Researcher: The target is a DUF2288 domain-containing protein from Saccharophagus degradans.

Target sequence: MTDKDPFAHLTPPNADDEDIHVTLMKQTAIISWRELQRFFAAGKVIEVARGVDLVNVGLALVEDNAAAIKEWMDKEQVQIIPDTTAAQFVETDASVWALAVAPWVLVQQVEPAPKH

Starting minibinder: QALPPGESARERARRMLLLHIRYMERKAAGLPPESEEMREAAREYERFRRIRRGANRLYAILLNQ

The predicted pose of the binder on its target:
Amino acid sequence: MTDKDPFAHLTPPNADDEDIHVTLMKQTAIISWRELQRFFAAGKVIEVARGVDLVNVGLALVEDNAAAIKEWMDKEQVQIIPDTTAAQFVETDASVWALAVAPWVLVQQVEPAPKH
Amino acid sequence: QALPPGESARERARRMLLLHIRYMERKAAGLPPESEEMREAAREYERFRRIRRGANRLYAILLNQ
Repeated sequence: MTDKDPFAHLTPPNADDEDIHVTLMKQTAIISWRELQRFFAAGKVIEVARGVDLVNVGLALVEDNAAAIKEWMDKEQVQIIPDTTAAQFVETDASVWALAVAPWVLVQQVEPAPKH
Repeated sequence: QALPPGESARERARRMLLLHIRYMERKAAGLPPESEEMREAAREYERFRRIRRGANRLYAILLNQ
């Protein structure tokens, strides 16, 4: 079923001269959480904590850097999005930084205005 | 309907992520997958990885469908 990958139409040919890191930076965007609900339902959403570079996490996935991903997971900086976090995003109609690295969608909370 | 024995949807997703990560780790060490489940996870990982080189900036537009 590889030909029916839900991401197939989202992956144009990359320019041969462009660094993959630059490509990932250009593909990071703010998206409303509502647009990501189907990926959340499929268990494909990874939360990246603030203070960790979302693009570097995406790069580690692309480059098969297991050690980096494992270290971030051990520190709870990278994890399958907790249900409580996802519920909060629905309740607040949140937008998130998003970067798709199939089969995963990485999300990071946009820095909110200070509460104090 | 009851959930699968002892495993929530999030727990299943986390287990799948861990299988992908473990596979990446073993691949870097030149070692084969350790189990049938890991071999299935490896096939899915490599299939998606070989098809994808990165995400498209049009991703947000397409998600508005």

Modeller: All structures and changes in binding here come from model predictions, not laboratory measurements.

Researcher: How does the binder fare with R10K/R52Y/N64G?

Modeller: It ranks far lower than the starting design, which stays the parent. In that parent, binder R10 hydrogen-bonds to target Q79 and the backbone of I80 and I81, while binder R52 forms a salt bridge with target D5. Binder N64 has no stable partner. The variant cannot be placed reliably, so losing the arginine contacts is only a plausible cause.

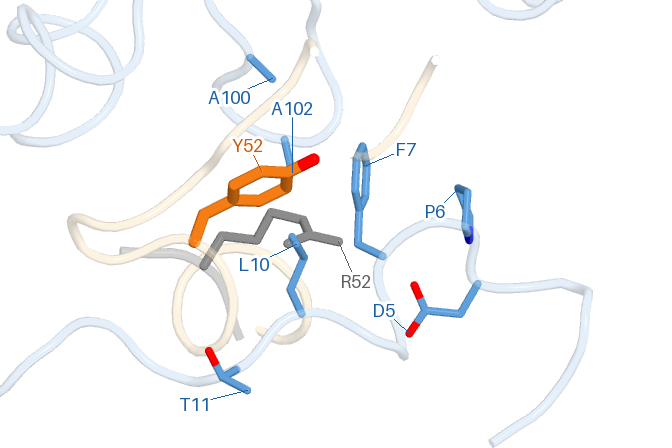
R52Y near target D5, F7 and L10, with the old side chain gray, the new one orange and target residues blue. These views use one predicted model apiece and draw its polar contacts as dashes; the discussion ignores those that don't recur across predictions.

Researcher: What about K27M/R52S/L62Y?

Modeller: That is much less likely to bind, by the model, and its position on the target is uncertain. Methionine and serine cannot keep the salt bridges from binder K27 and R52 to target D64 and D5, which may matter. Binder L62 only grazes target R38 in the parent.

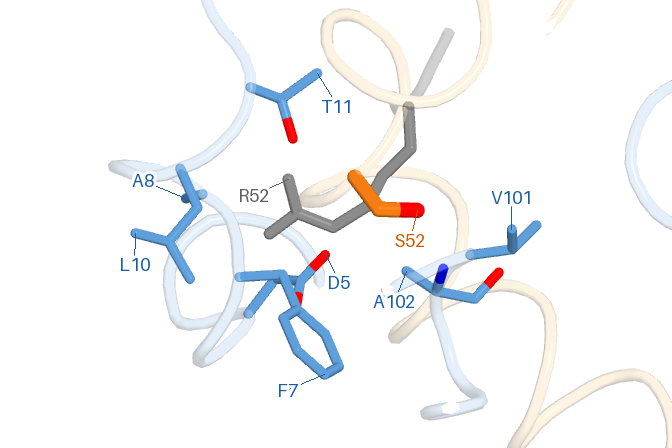
R52S laid onto the parent's pose, near target D5, F7 and A102.

Researcher: And H20N/F48W/R49V/R52E?

Modeller: Far inferior by the score, with no dependable binding geometry. In the parent, binder H20 lies against target P103 and W104, and binder F48 against target A102. Binder R49 and R52 pair with target D64 and D5. Both positive charges go, and one turns negative, which probably suits those aspartates poorly.

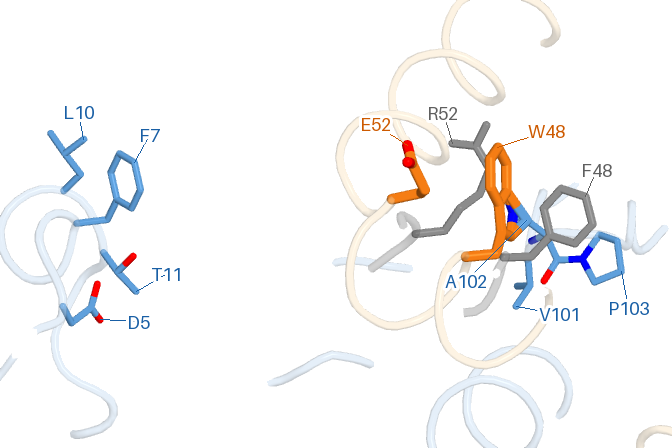
F48W and R52E near target D5, F7, A102 and P103.

Researcher: What does A13W/F48Y/A55Q do?

Modeller: It ranks much lower, and the model finds no convincing placement. Binder A13 fits against target G43 and I80, where tryptophan may be too bulky. But the variant also alters binder F48, beside target A102, and binder A55, whose backbone bonds to target Q27, so crowding remains an inference.

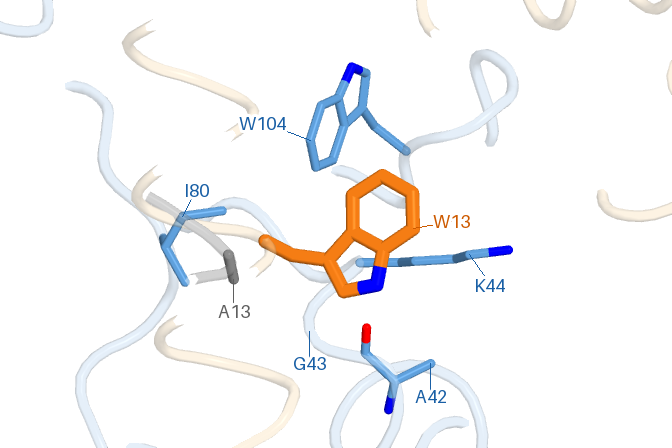
A13W near target G43, K44 and I80.

Researcher: How does R10L/R47Q/R52Y compare?

Modeller: It ranks lower. Binder L10 still touches target I80, now joined by binder R14, but leucine cannot supply arginine's hydrogen bonds. Binder Y52 rests on target I20 in place of the salt bridge to D5, and binder A55 loses its bond to target Q27. Position 47 makes no lasting contact either way. The new packing apparently fails to repay the polar losses.

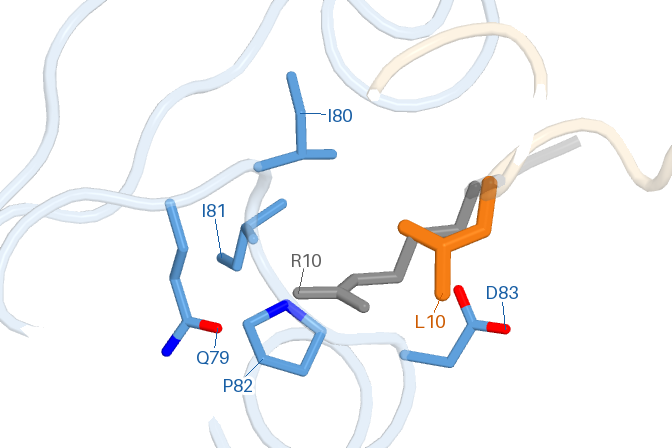
R10L beside target Q79, I80, I81 and P82.

Researcher: What happens with E37S/R52S/L62Y?

Modeller: It is far inferior by the score. The binder shifts, with S52 just brushing target Q27 and the salt bridge to D5 gone. Binder Y62 loses leucine's faint touch on target R38, and position 37 remains uninvolved. The first helix gains packing on target L61, D64 and A66, but binder A55 lets go of target Q27. Losing R52 may contribute, though it never changes alone.

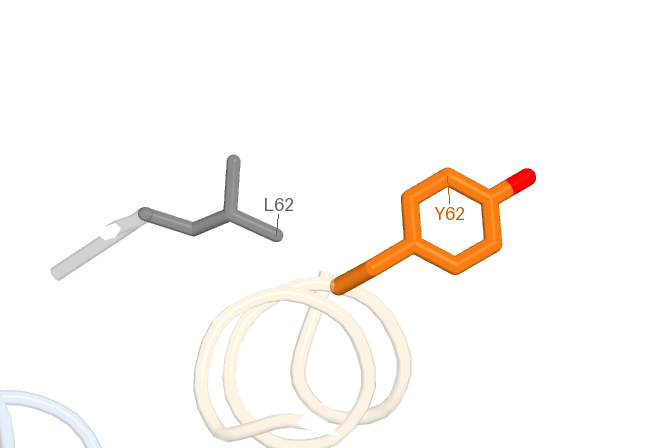
L62Y with the old binder laid onto the new pose, and no target residue near enough to draw.

Researcher: And L17D/R52K/N56L?

Modeller: By the model, it is far less likely to bind, and no trustworthy complex emerges. Binder L17 normally nestles among target I46, M73, I80 and W104. Burying a charge among those nonpolar side chains should be costly. R52K keeps its positive charge, and binder N56 only skims target Q27, making L17D the leading suspect.

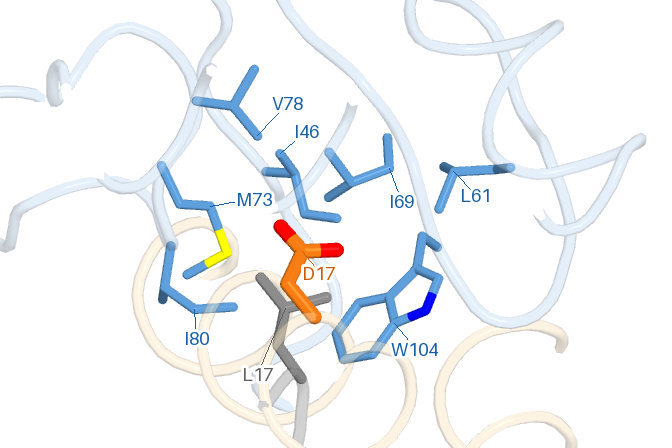
L17D laid onto the parent's pose, among target I46, M73, I80 and W104.

Researcher: What comes of R10H/L17H/M24Y/E25D?

Modeller: It ranks far lower, with its placement unresolved. Every substitution alters a contact on the binder's first helix. Histidine lacks the reach of R10 and is more polar than L17. Tyrosine adds bulk where M24 meets target D64 and A66, and aspartate shortens the acid that pairs with target K70. Any of these could be responsible.

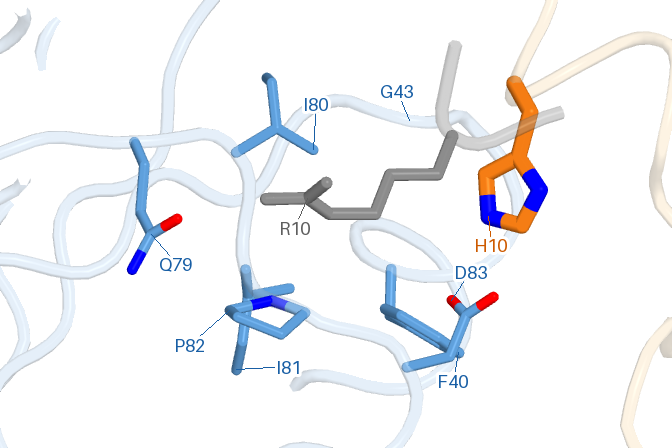
R10H laid onto the parent's pose, near target Q79, I80, I81 and P82.

Researcher: How about R10V/L17S/G54Q/N64T?

Modeller: It is greatly inferior by the score and has no reliable docked arrangement. Valine cannot make binder R10's hydrogen bonds, and serine would probably leave the hydrophobic patch around binder L17 underfilled. Those seem likelier causes than changing binder G54, which lightly touches target T11 and Q27, or the uninvolved binder N64.

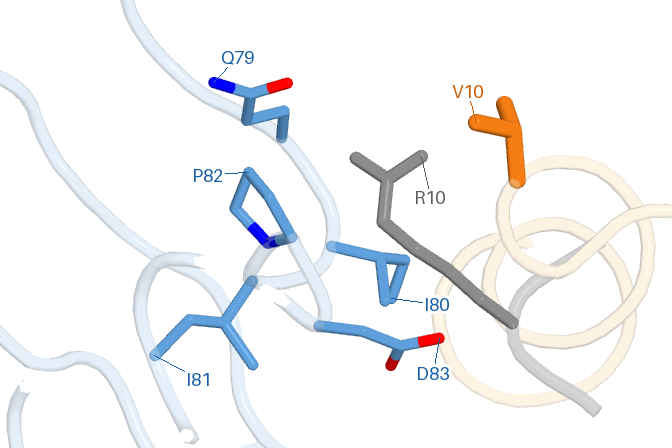
R10V laid onto the parent's pose, near target Q79, I80 and I81.

Researcher: What does the model make of R10K/E25I/R52K?

Modeller: The variant is much less likely to bind, by the model, which cannot position it with confidence. Lysine keeps each arginine's charge but lacks the flat guanidinium group that donates several hydrogen bonds at once. Isoleucine also removes binder E25's salt bridge to target K70, so the lysines cannot be judged separately.

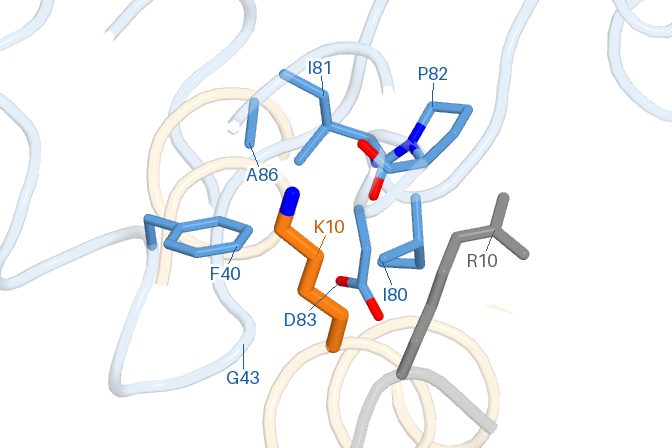
R10K laid onto the parent's pose, near target I80, I81 and P82.

Researcher: And E25D/K27R/R47E/R49K?

Modeller: It ranks far below the parent, without a credible placement. Binder E25 pairs with target K70, and binder K27 and R49 with target D64. Their replacements preserve charge but alter reach and shape, which may upset those pairs. R47E reverses a charge that has no regular target partner, and it could contribute too.

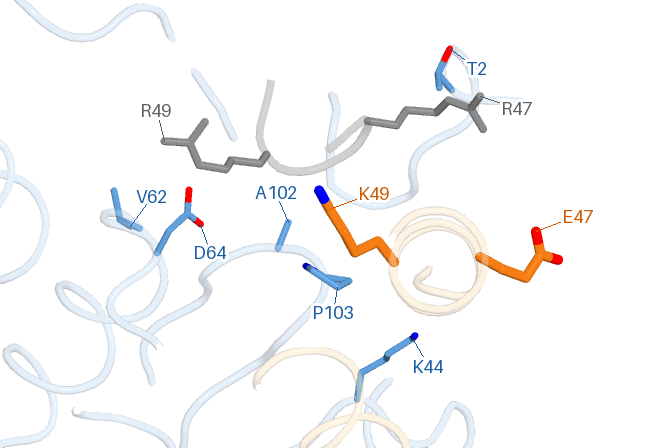
R49K and R47E laid onto the parent's pose, near target V62, D64 and A102.

Researcher: Where does M16E/I21V/R49K/R53L land?

Modeller: It is inferior by the score. In a shifted pose, binder E16 trades a slight touch on target W104 for a salt bridge with K44. Binder V21 keeps isoleucine's contacts with target I69 and K70 and adds A66. However, binder K49 leaves target D64, and binder L53 loses arginine's faint contacts. Binder Y45 also loses its hydrogen bonds to target L61 and D64, and binder H20 its packing on target W104. Together, those losses may outweigh the gains.

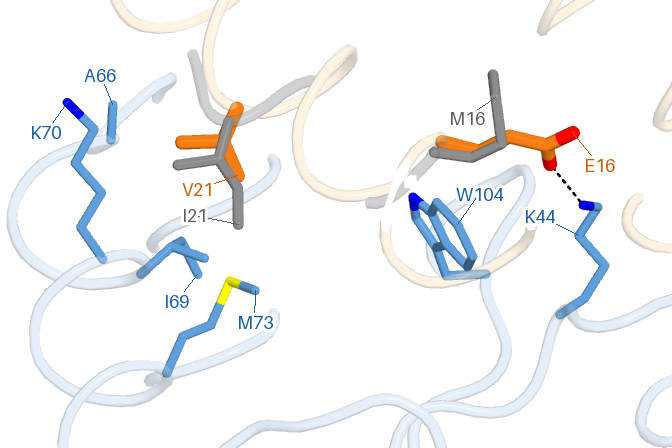
I21V and M16E near target K44, A66, I69 and K70.

Researcher: What about I21Y/E25D/Y45L/N64D?

Modeller: The model rates it far less likely to bind and leaves its orientation in doubt. Tyrosine may crowd binder I21's place against target I69 and K70, while the shorter D25 may struggle to reach that lysine. Leucine lacks the hydroxyl that lets binder Y45 bond to target D64 and the L61 backbone. N64D changes no established contact.

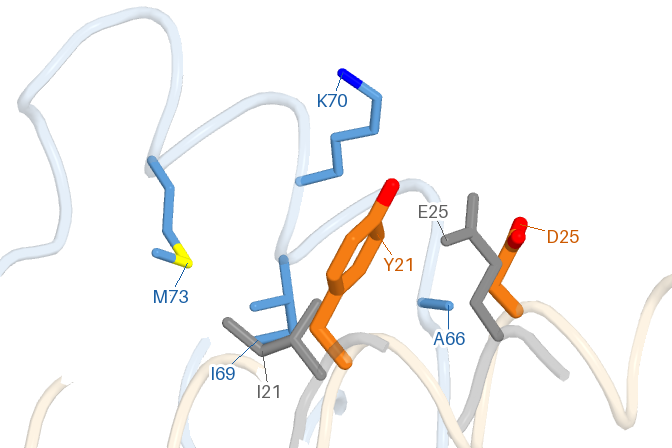
I21Y and E25D near target A66, I69, K70 and M73.

Researcher: How does Q1M/M38L/L58P/Y59W fare?

Modeller: It ranks higher and becomes the parent. Binder Y59, in the third helix, packs only against target L10. After a shift in pose, W59 sits among target I31, L36, A98, L99, A100 and V105 and hydrogen-bonds to the backbone of Q27 and A98. A large ring suits this nonpolar patch, so tryptophan is the likeliest contributor, though it is not tested alone.

Binder P58 newly brushes target Q27 and may help shape the start of that helix. Positions 1 and 38 stay out of contact, while binder R52 gains contacts with target L61 and V101.

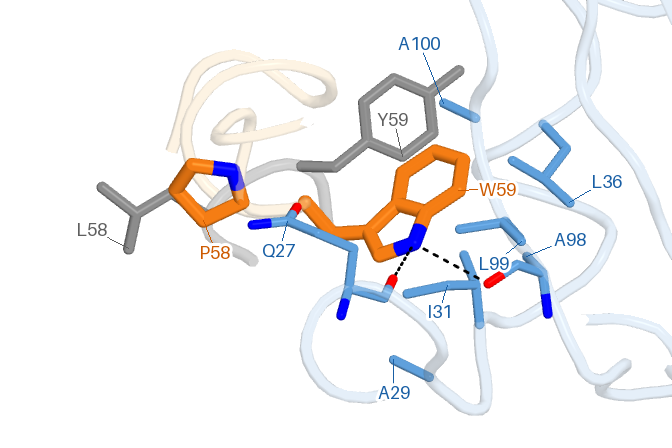
Y59W and L58P near target Q27, I31, L36, A98 and A100.

Researcher: On that parent, what does H20D/F48A/L63E do?

Modeller: It is less likely to bind, by the model. Binder D20 hydrogen-bonds to target W104, replacing histidine's packing on P103 and W104. Binder A48 keeps target A102 but loses P103. Binder L63 packs against target I31 and E35, whereas glutamate only grazes R38. Hydrogen bonds from binder R52 and L62 also disappear. Reduced packing, and an acid introduced near target E35, may explain the drop.

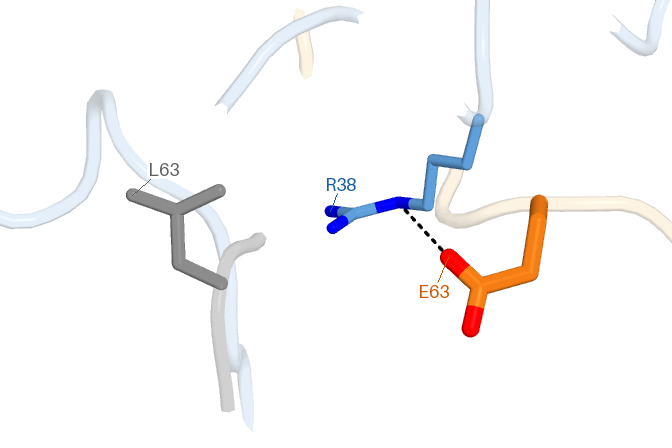
L63E near target R38, with the old binder laid onto the new pose.

Researcher: And M24E/E25D/Q65M?

Modeller: Far inferior by the score, with no well-defined complex, so the parent stands. Binder M24 lies against target D64, A66 and I69, where glutamate could be repelled by the aspartate and fit the nonpolar neighbours poorly. E25D again shortens the partner of target K70. Binder Q65 has no consistent contact to lose.

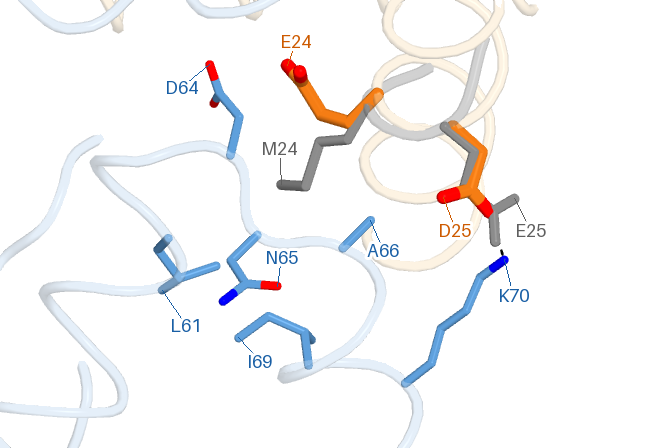
M24E and E25D near target D64, A66, I69 and K70.

Researcher: What about P4L/H20D/A60E?

Modeller: It is superior by the score and takes over as parent. Binder D20 again swaps histidine's packing for a hydrogen bond to target W104, this time with F48 and L63 intact. That points to F48A or L63E as the earlier problem, without proving that H20D helps.

Binder L4 and E60, like the residues they replace, have no steady hold on the target. Binder M24 gains packing on target L61, and binder I51 on target F7 and T11. Meanwhile, binder R49 loses its salt bridge to target D64, and binder Y45 and R52 their bonds to target L61. These mixed changes do not clearly explain the gain.

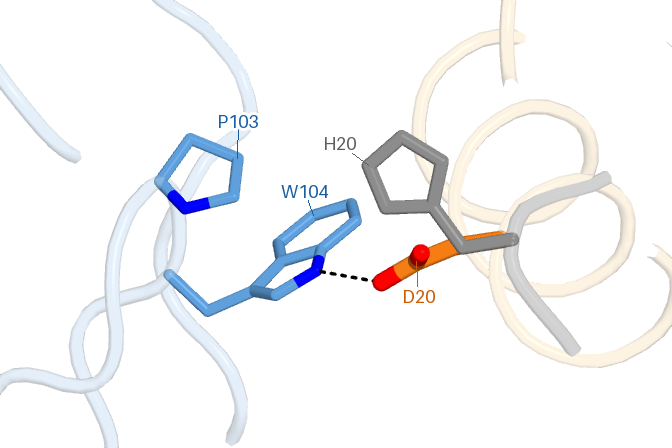
H20D beside target P103 and W104.

Researcher: How does D20E/R50K/R53K compare?

Modeller: It ranks about level, and the parent is kept. Binder E20 retains the hydrogen bond to target W104 and adds packing there. Binder K50 loses arginine's contact with target P12, and K53 only skims target V62 and a few other residues. Binder R52 regains target L61 and V101, while binder I51 loses target F7 and W59 loses its bond to target A98. Gains and losses seem to cancel.

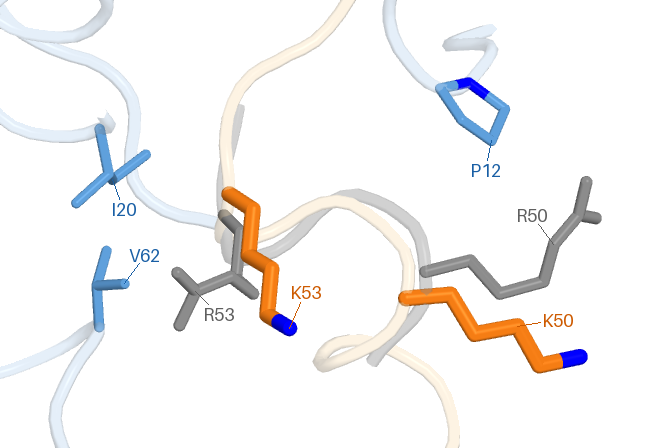
R53K and R50K near target P12, I20 and V62.

Researcher: Which design is best overall?

Modeller: The one carrying Q1M/P4L/H20D/M38L/L58P/Y59W/A60E, accumulated in rounds 14 and 17. It ranks far higher than the start, and its interface is predicted with confidence.

Final sequence: MALLPGESARERARRMLLLDIRYMERKAAGLPPESEELREAAREYERFRRIRRGANRPWEILLNQ

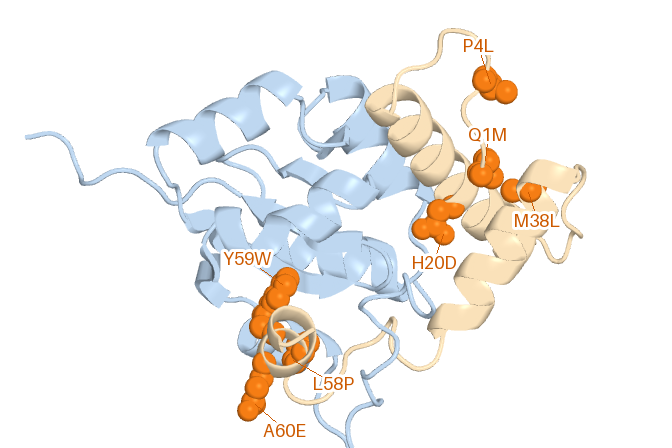
The final complex, with the target pale blue, the binder pale orange and side chains that differ from the start as orange spheres.

Researcher: What does this target want from a binder?

Modeller: The predictions favor nonpolar packing framed by well-placed polar groups, although grouped substitutions make each preference an inference. On the binder's first helix, that means arginine at 10 for target Q79 through P82, a small residue at 13, and leucine at 17 for target I46, M73, I80 and W104. Either acid at 20 can bond to target W104. Binder I21 and M24 cover target A66 and I69, and binder E25 reaches target K70.

Further along, they favor binder Y45 against target D64, binder F48 and I51 against target F7 and A102, and arginine at 52, which ends up bonding to the target A102 backbone. On the third helix, tryptophan at 59 fills the patch around target I31, L36 and A100, with leucines at 62 and 63 adding packing.

The changes to avoid, on these predictions, are polar residues at 17, large rings at 13 or 21, and acids at 24 or 63. Keeping the charge is no guarantee either: every variant with E25D, or with a replacement for R10 or R52, ranks lower than its parent.